Side-chain replacements in a nanobody against a threonyl-tRNA synthetase editing domain

The target, a bacterial threonyl-tRNA synthetase editing domain-containing protein: MKLLMFYAHDFWYRTHERVLETVPDVPSEETHREIAVIFYHAEETDRDREDKVAVKWVKNAKWLARKFGTQRILLHSFNHLASTKAPADVARRLAAVVRDRLERTGFTVSETPFGYQNEWKIHVSGDSLAKVFKEI

The starting binder, a nanobody of 115 residues: QVQLQESGGGLVQAGGSLRLSCAVSGITVSRNGMYWYRQAPGKQRELVAIILVRGNIFYADSAKGRFTISRDNTKNTVYLQMDNLKPEDTAVYYCNAYVGDSDYWGQGTQVTVSS

Folding the sequences together gives this model.
Amino acid sequence: MKLLMFYAHDFWYRTHERVLETVPDVPSEETHREIAVIFYHAEETDRDREDKVAVKWVKNAKWLARKFGTQRILLHSFNHLASTKAPADVARRLAAVVRDRLERTGFTVSETPFGYQNEWKIHVSGDSLAKVFKEI
Amino acid sequence: QVQLQESGGGLVQAGGSLRLSCAVSGITVSRNGMYWYRQAPGKQRELVAIILVRGNIFYADSAKGRFTISRDNTKNTVYLQMDNLKPEDTAVYYCNAYVGDSDYWGQGTQVTVSS
Repeated sequence: MKLLMFYAHDFWYRTHERVLETVPDVPSEETHREIAVIFYHAEETDRDREDKVAVKWVKNAKWLARKFGTQRILLHSFNHLASTKAPADVARRLAAVVRDRLERTGFTVSETPFGYQNEWKIHVSGDSLAKVFKEI
Repeated sequence: QVQLQESGGGLVQAGGSLRLSCAVSGITVSRNGMYWYRQAPGKQRELVAIILVRGNIFYADSAKGRFTISRDNTKNTVYLQMDNLKPEDTAVYYCNAYVGDSDYWGQGTQVTVSS
């Protein structure tokens, strides 16, 4: 799994195109402020280690959010960080588990719609730790 | 204190059914993600089923179409209904909850499926 993580003063997205026919056709547009934004790419090998991936993903998300004093986390599927891609059901299950664990520990979690191409704009903080890449 | 107690294991013939129960105390099953795992002799513990707070349900490929996870919020209990059992389902089955930053496990219940 690859994570590209940002602390953002502002994150906006709008659904552009549904690319998975099995997901609902429910367009959305949201703005989030002072938020940890986590771009994630599930890889083919993650299907054999989902419990370890979920633990590491939760740890990194909490670390970033706590570092910048926010309780808000956004998860964004972003399949541009690696050469392989996990099956969609693996990626959705991992994200659902991670969301559940984060919410149980006091974080407010948002997600961009899975199975969409999304238009987005991000105002990343200038702090050196506001941009972190992790291989988990 | 969080405690998980599995029951309902036993010996069953292939093609048979069992219902496992996990009685939970110290937390509520409606406010926590609940998990079933199993471990066969000489193998690593593997995921079987998940029920999340939001009601999302997931199964391992080996369990899909045969096993059903559910919960009873009034009894604070999680269930695993296992149908069309196969010898490869023979394992100790564990109930699990992830609470705060810690995993909590039951003692396990043995399921043995004879051919």

The site was a helical surface where the target's Ala96 and Val97 lay among charged residues, including Arg93, Arg99, Asp100, Glu103 and Arg104. The nanobody met it with all three CDR loops and some framework. Residues are numbered sequentially along each chain, not by an antibody scheme.

All structures and binding outcomes here were computed, not measured. Each candidate carried one or more replacements in the binder and was compared with the parent, the best design up to that point.

The first candidate tried V53R in CDR2, and predicted binding dropped. Val53 had made a backbone hydrogen bond to the target's Asp100 and rested against its Arg104. The variant could not be placed reliably, though a long cation beside Arg104 was plausibly unwelcome.

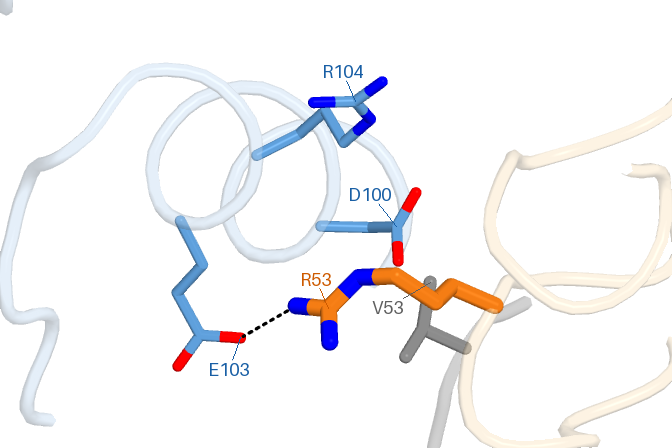
V53R, with the old side chain gray, the new one orange, and the target's Asp100, Glu103 and Arg104 blue. Here and below, any dashes link polar atoms that lie close in one sampled model; the text counts only contacts that most of the models share.

According to the prediction, V53T bound better than the parent. Threonine kept the backbone hydrogen bond to the target's Asp100 and added a second hydrogen bond to it. It has nearly valine's shape, but its hydroxyl can pair with a carboxylate, which may have helped. This candidate became the parent.

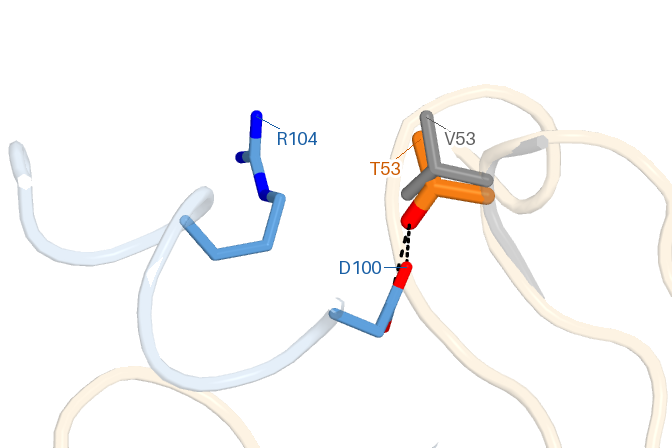
V53T beside the target's Asp100 and Arg104.

With G33R/D101Q, the computed outcome was a steep decline. Gly33 in CDR1 had grazed the target's Asp100, and the binder's Asp101 in CDR3 had formed a salt bridge with the target's Lys62. No trustworthy pose emerged, so crowding at position 33 could not be separated from loss of the CDR3 charge.

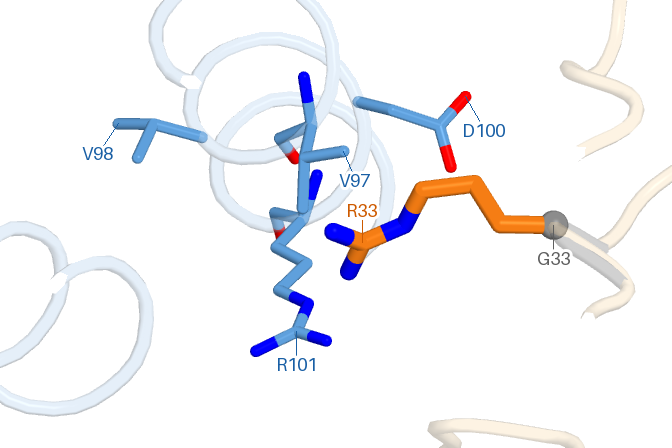
G33R laid onto the parent's pose, with the target's Val97, Val98, Asp100 and Arg101.

N56E greatly enhanced predicted binding. Asn56 in CDR2 had no consistent partner, whereas the longer, negatively charged glutamate formed a salt bridge with the target's Arg99. The binder's Arg54 also came to lie against Arg99, perhaps because the new acid eased the repulsion between the two arginines. N56E was carried forward alongside V53T.

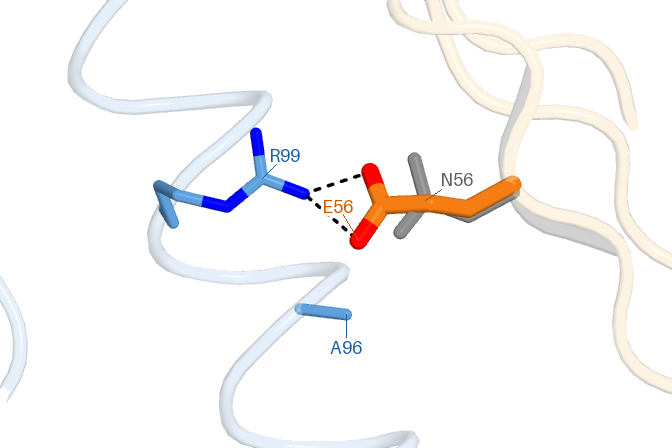
N56E with the target's Ala96 and Arg99.

The next candidate tried L52V/D101Q, and modelled binding fell sharply. Leu52 in CDR2 had nestled against the target's Ala96, Val97 and Asp100. Valine has less reach, and glutamine lacks the charge that had paired with the target's Lys62. The complex was too uncertain to read, and either replacement could have been responsible.

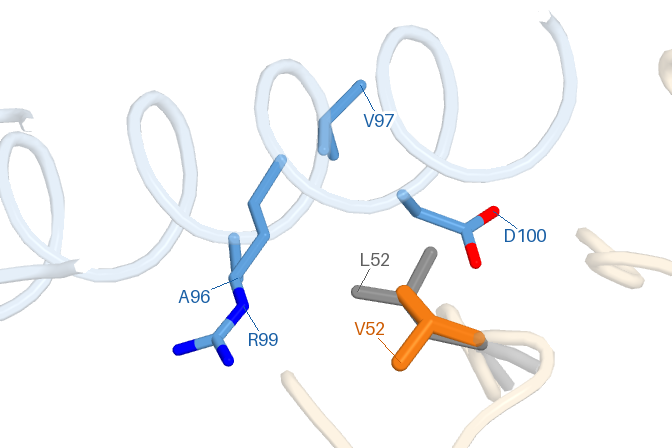
L52V with the target's Ala96, Val97, Arg99 and Asp100.

T53R was predicted to bind far worse than the parent. Arginine kept the backbone bond to the target's Asp100 and lay against Asp100 and Arg104, but threonine's additional hydrogen bond disappeared. So did a backbone hydrogen bond from the binder's Arg31 to Arg104. Arginine had now fared poorly here twice, suggesting that its bulk or charge disturbed the surroundings of Arg104.

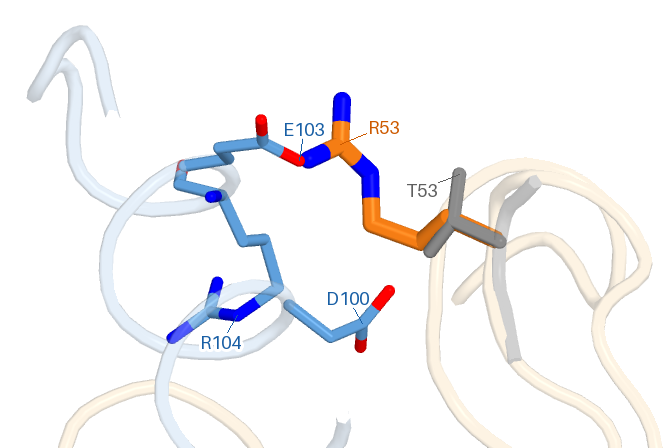
T53R among the target's Asp100, Glu103 and Arg104.

R54M brought a decline in computed binding. Arg54 in CDR2 had formed a salt bridge with the target's Glu103 and leaned on Arg99, despite their like charges. Methionine only brushed the target's Asp100. The binder's Tyr98 gained contact with the target's Val55, but the lost interactions apparently mattered more than this gain or any relief from repulsion.

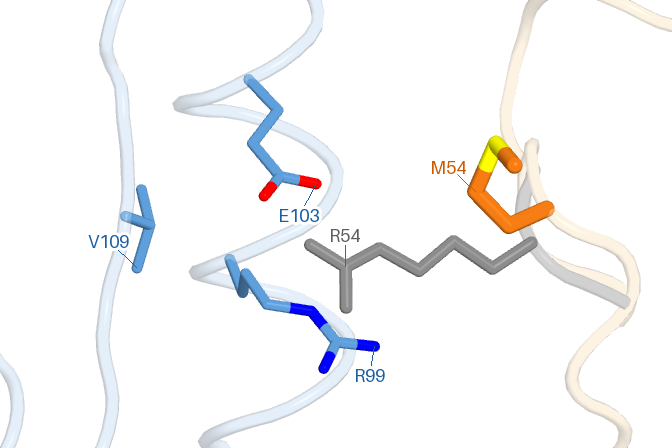
R54M with the target's Arg99, Glu103 and Val109.

L52G severely diminished predicted binding. Glycine removed the whole side chain that had covered the target's Ala96, Val97 and Asp100, and no dependable pose was found. This single replacement showed that position 52 mattered by itself, probably because leucine buried a small nonpolar patch on the helix, although glycine may also have loosened the loop.

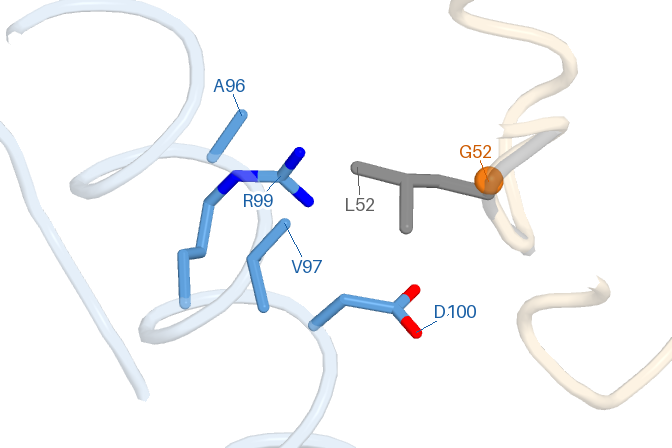
L52G laid onto the parent's pose, with the target's Ala96, Val97, Arg99 and Asp100.

When R31Q/R54Y was tried, binding dropped steeply in the model. Gln31 in CDR1 kept the backbone bond to the target's Arg104 while removing a positive charge near it. Tyr54 made only marginal contact with the target's Glu103, giving up the salt bridge and the packing on Arg99. The methionine result made position 54 the likelier cause, but the two effects were not separated.

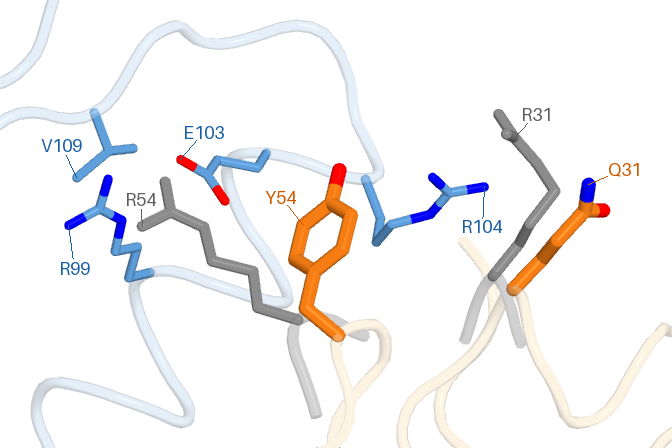
R54Y and R31Q with the target's Arg99, Glu103, Arg104 and Val109.

By prediction, F58I bound much worse than the parent. The ring of Phe58 in CDR2 had spanned the target's Arg93 and Ala96, while isoleucine reached only Arg93. The binder's Leu52 also lost the target's Val97, and its Asp61 lost a salt bridge to the target's Arg47, although its Tyr37 gained contact with the target's Asp51. The broad, flat ring seemed to help seat the whole nanobody.

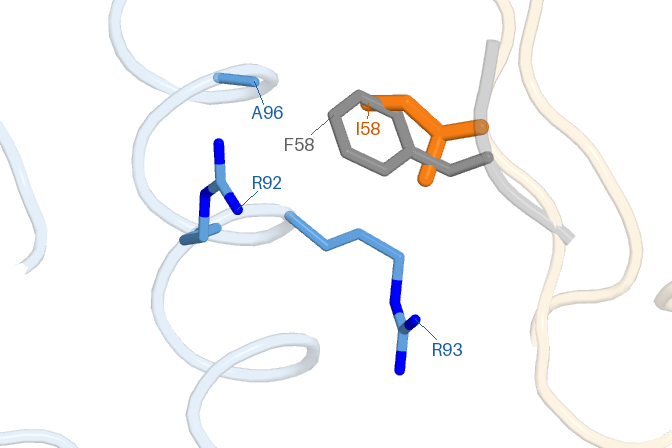
F58I with the target's Arg92, Arg93 and Ala96.

N32H produced essentially no change in computed binding. In this parent, Asn32 of CDR1 only skimmed the target's Arg104, and histidine was similarly peripheral to Asp100 and Arg104. A new backbone hydrogen bond from the binder's Gly33 to Asp100 brought no evident benefit, and Asn32 stayed.

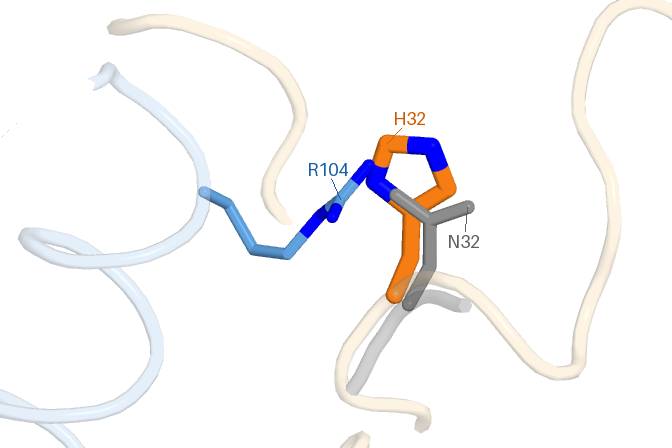
N32H beside the target's Arg104.

With E56W/Y59H, predicted binding was greatly diminished. Tryptophan could not replace the salt bridge between Glu56 and the target's Arg99, while Tyr59 in CDR2 had only lightly touched the target's Arg93. Losing the acid was a reasonable explanation, but the variant had no reliable pose and the histidine may have contributed.

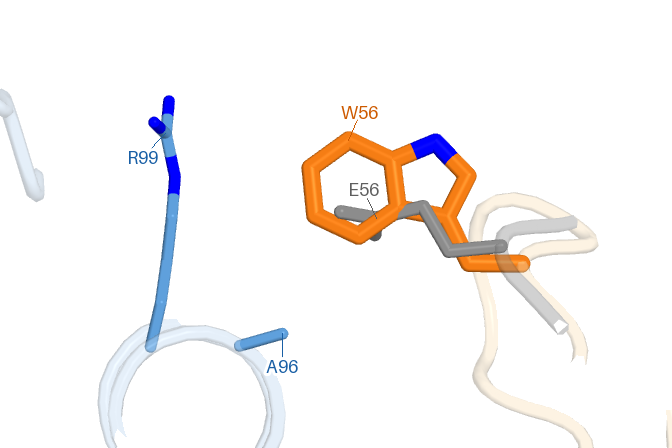
E56W with the target's Ala96 and Arg99.

Another candidate tried R31G/D103N, and modelled binding rose. Gly31 gave up the backbone bond to the target's Arg104 but also removed the like charge beside it. In CDR3, the binder's Asp103 had lacked a steady partner, and Asn103 just grazed the target's Asp51. Framework Leu47 gained packing against the target's Arg93. Less repulsion at either replaced position could explain the gain, but neither was tested alone. Both entered the new parent.

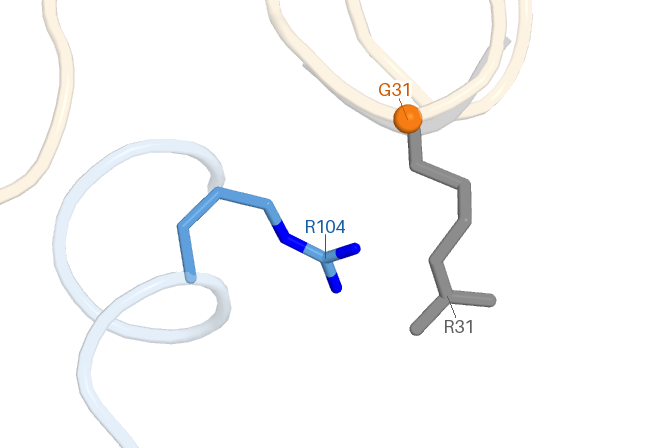
R31G beside the target's Arg104.

According to the prediction, E56Q bound worse than the parent. Glutamine merely brushed the target's Ala96, the salt bridge to Arg99 was gone, and the binder's Arg54 no longer rested on Arg99. Because glutamine is about the size of glutamate, this pointed to negative charge as the useful property, in agreement with the asparagine and tryptophan results.

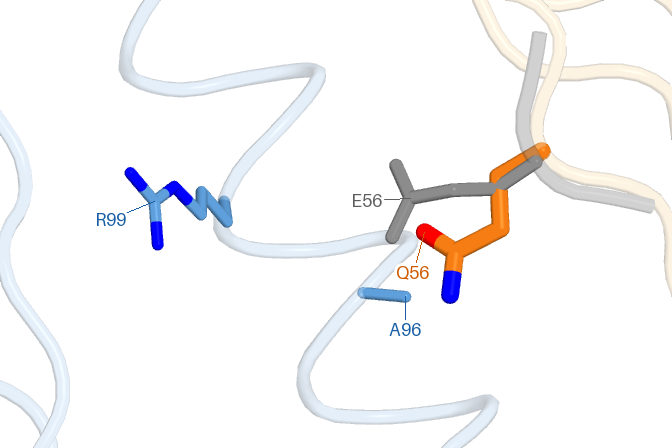
E56Q with the target's Ala96 and Arg99.

For N103S, the computed outcome was no real change. Serine lost the faint contact that Asn103 had made with the target's Asp51, which suggested that the amide itself contributed little. The parent kept its asparagine.

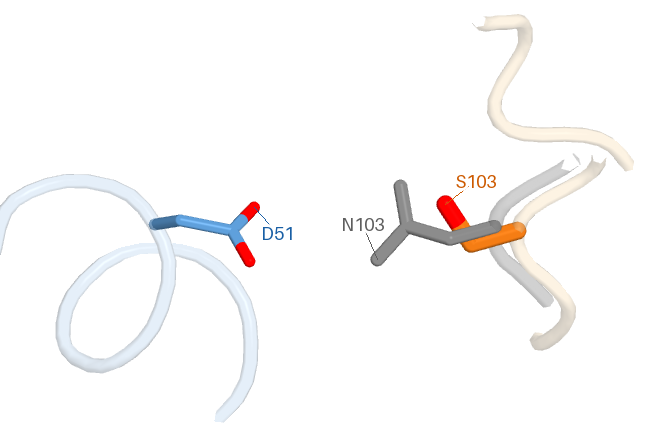
N103S and the target's Asp51.

G33Y sharply reduced predicted binding. Gly33 had sat at the edge of the target's Asp100, and with tyrosine there the complex could not be modelled with confidence. As with the earlier candidate carrying arginine here, the simplest inference was that a large side chain had no room.

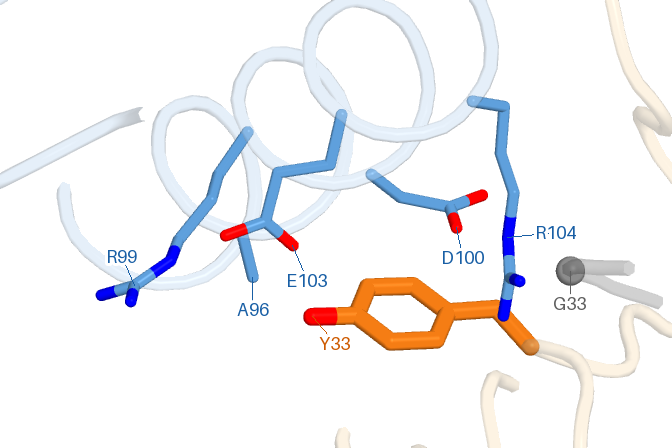
G33Y with the target's Ala96, Arg99, Asp100, Glu103 and Arg104.

When T53V was tried, binding held steady in the model. Valine lost the additional hydrogen bond to the target's Asp100 but kept the backbone bond and packed against Asp100 and Arg104. Threonine's earlier advantage therefore did not recur in this background, and the contacts did not explain why. Compact shape seemed the more consistent requirement. Thr53 was retained.

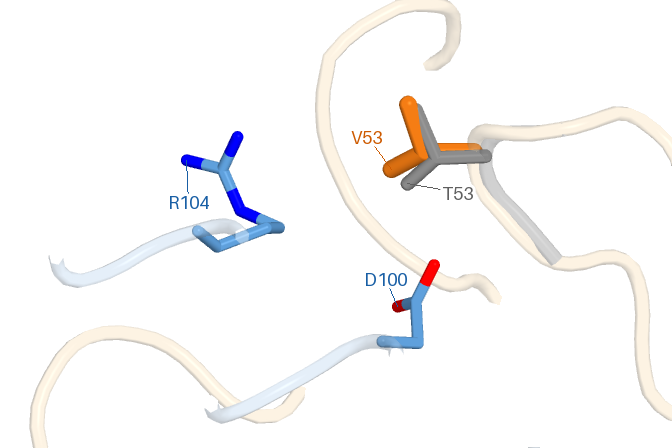
T53V beside the target's Asp100 and Arg104.

The best design overall carried R31G/V53T/N56E/D103N. It was predicted to bind far better than the starting nanobody, with a confidently modelled interface.

Its sequence: QVQLQESGGGLVQAGGSLRLSCAVSGITVSGNGMYWYRQAPGKQRELVAIILTRGEIFYADSAKGRFTISRDNTKNTVYLQMDNLKPEDTAVYYCNAYVGDSNYWGQGTQVTVSS

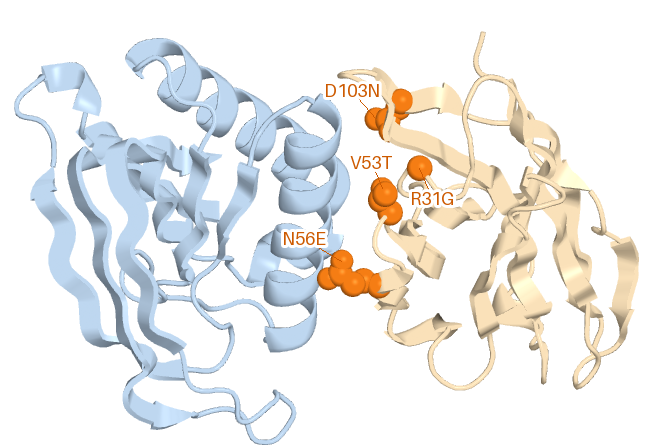
The final complex, with the target pale blue, the binder pale orange and side chains that differ from the start as orange spheres.

The predictions favored an interface carried by CDR2. Its nonpolar core called for leucine at binder position 52, over the target's Ala96 and Val97, and an aromatic ring at 58, across Arg93 and Ala96. Beside these, they favored an acid at 56 for the target's Arg99, arginine at 54 for its Glu103, and compact threonine or valine at 53 against its Asp100. The binder's Asp61, Lys64 and Asp101 made further salt bridges to the target's Arg47, Asp89 and Lys62, respectively, though none was tested alone.

Binder positions 32 and 103 tolerated the polar alternatives tried, and removing the charges at 31 and 103 was favored as a pair. The predictions argued against bulk at 33, arginine at 53, smaller side chains at 52 or 58, and loss of the charge at 54 or 56.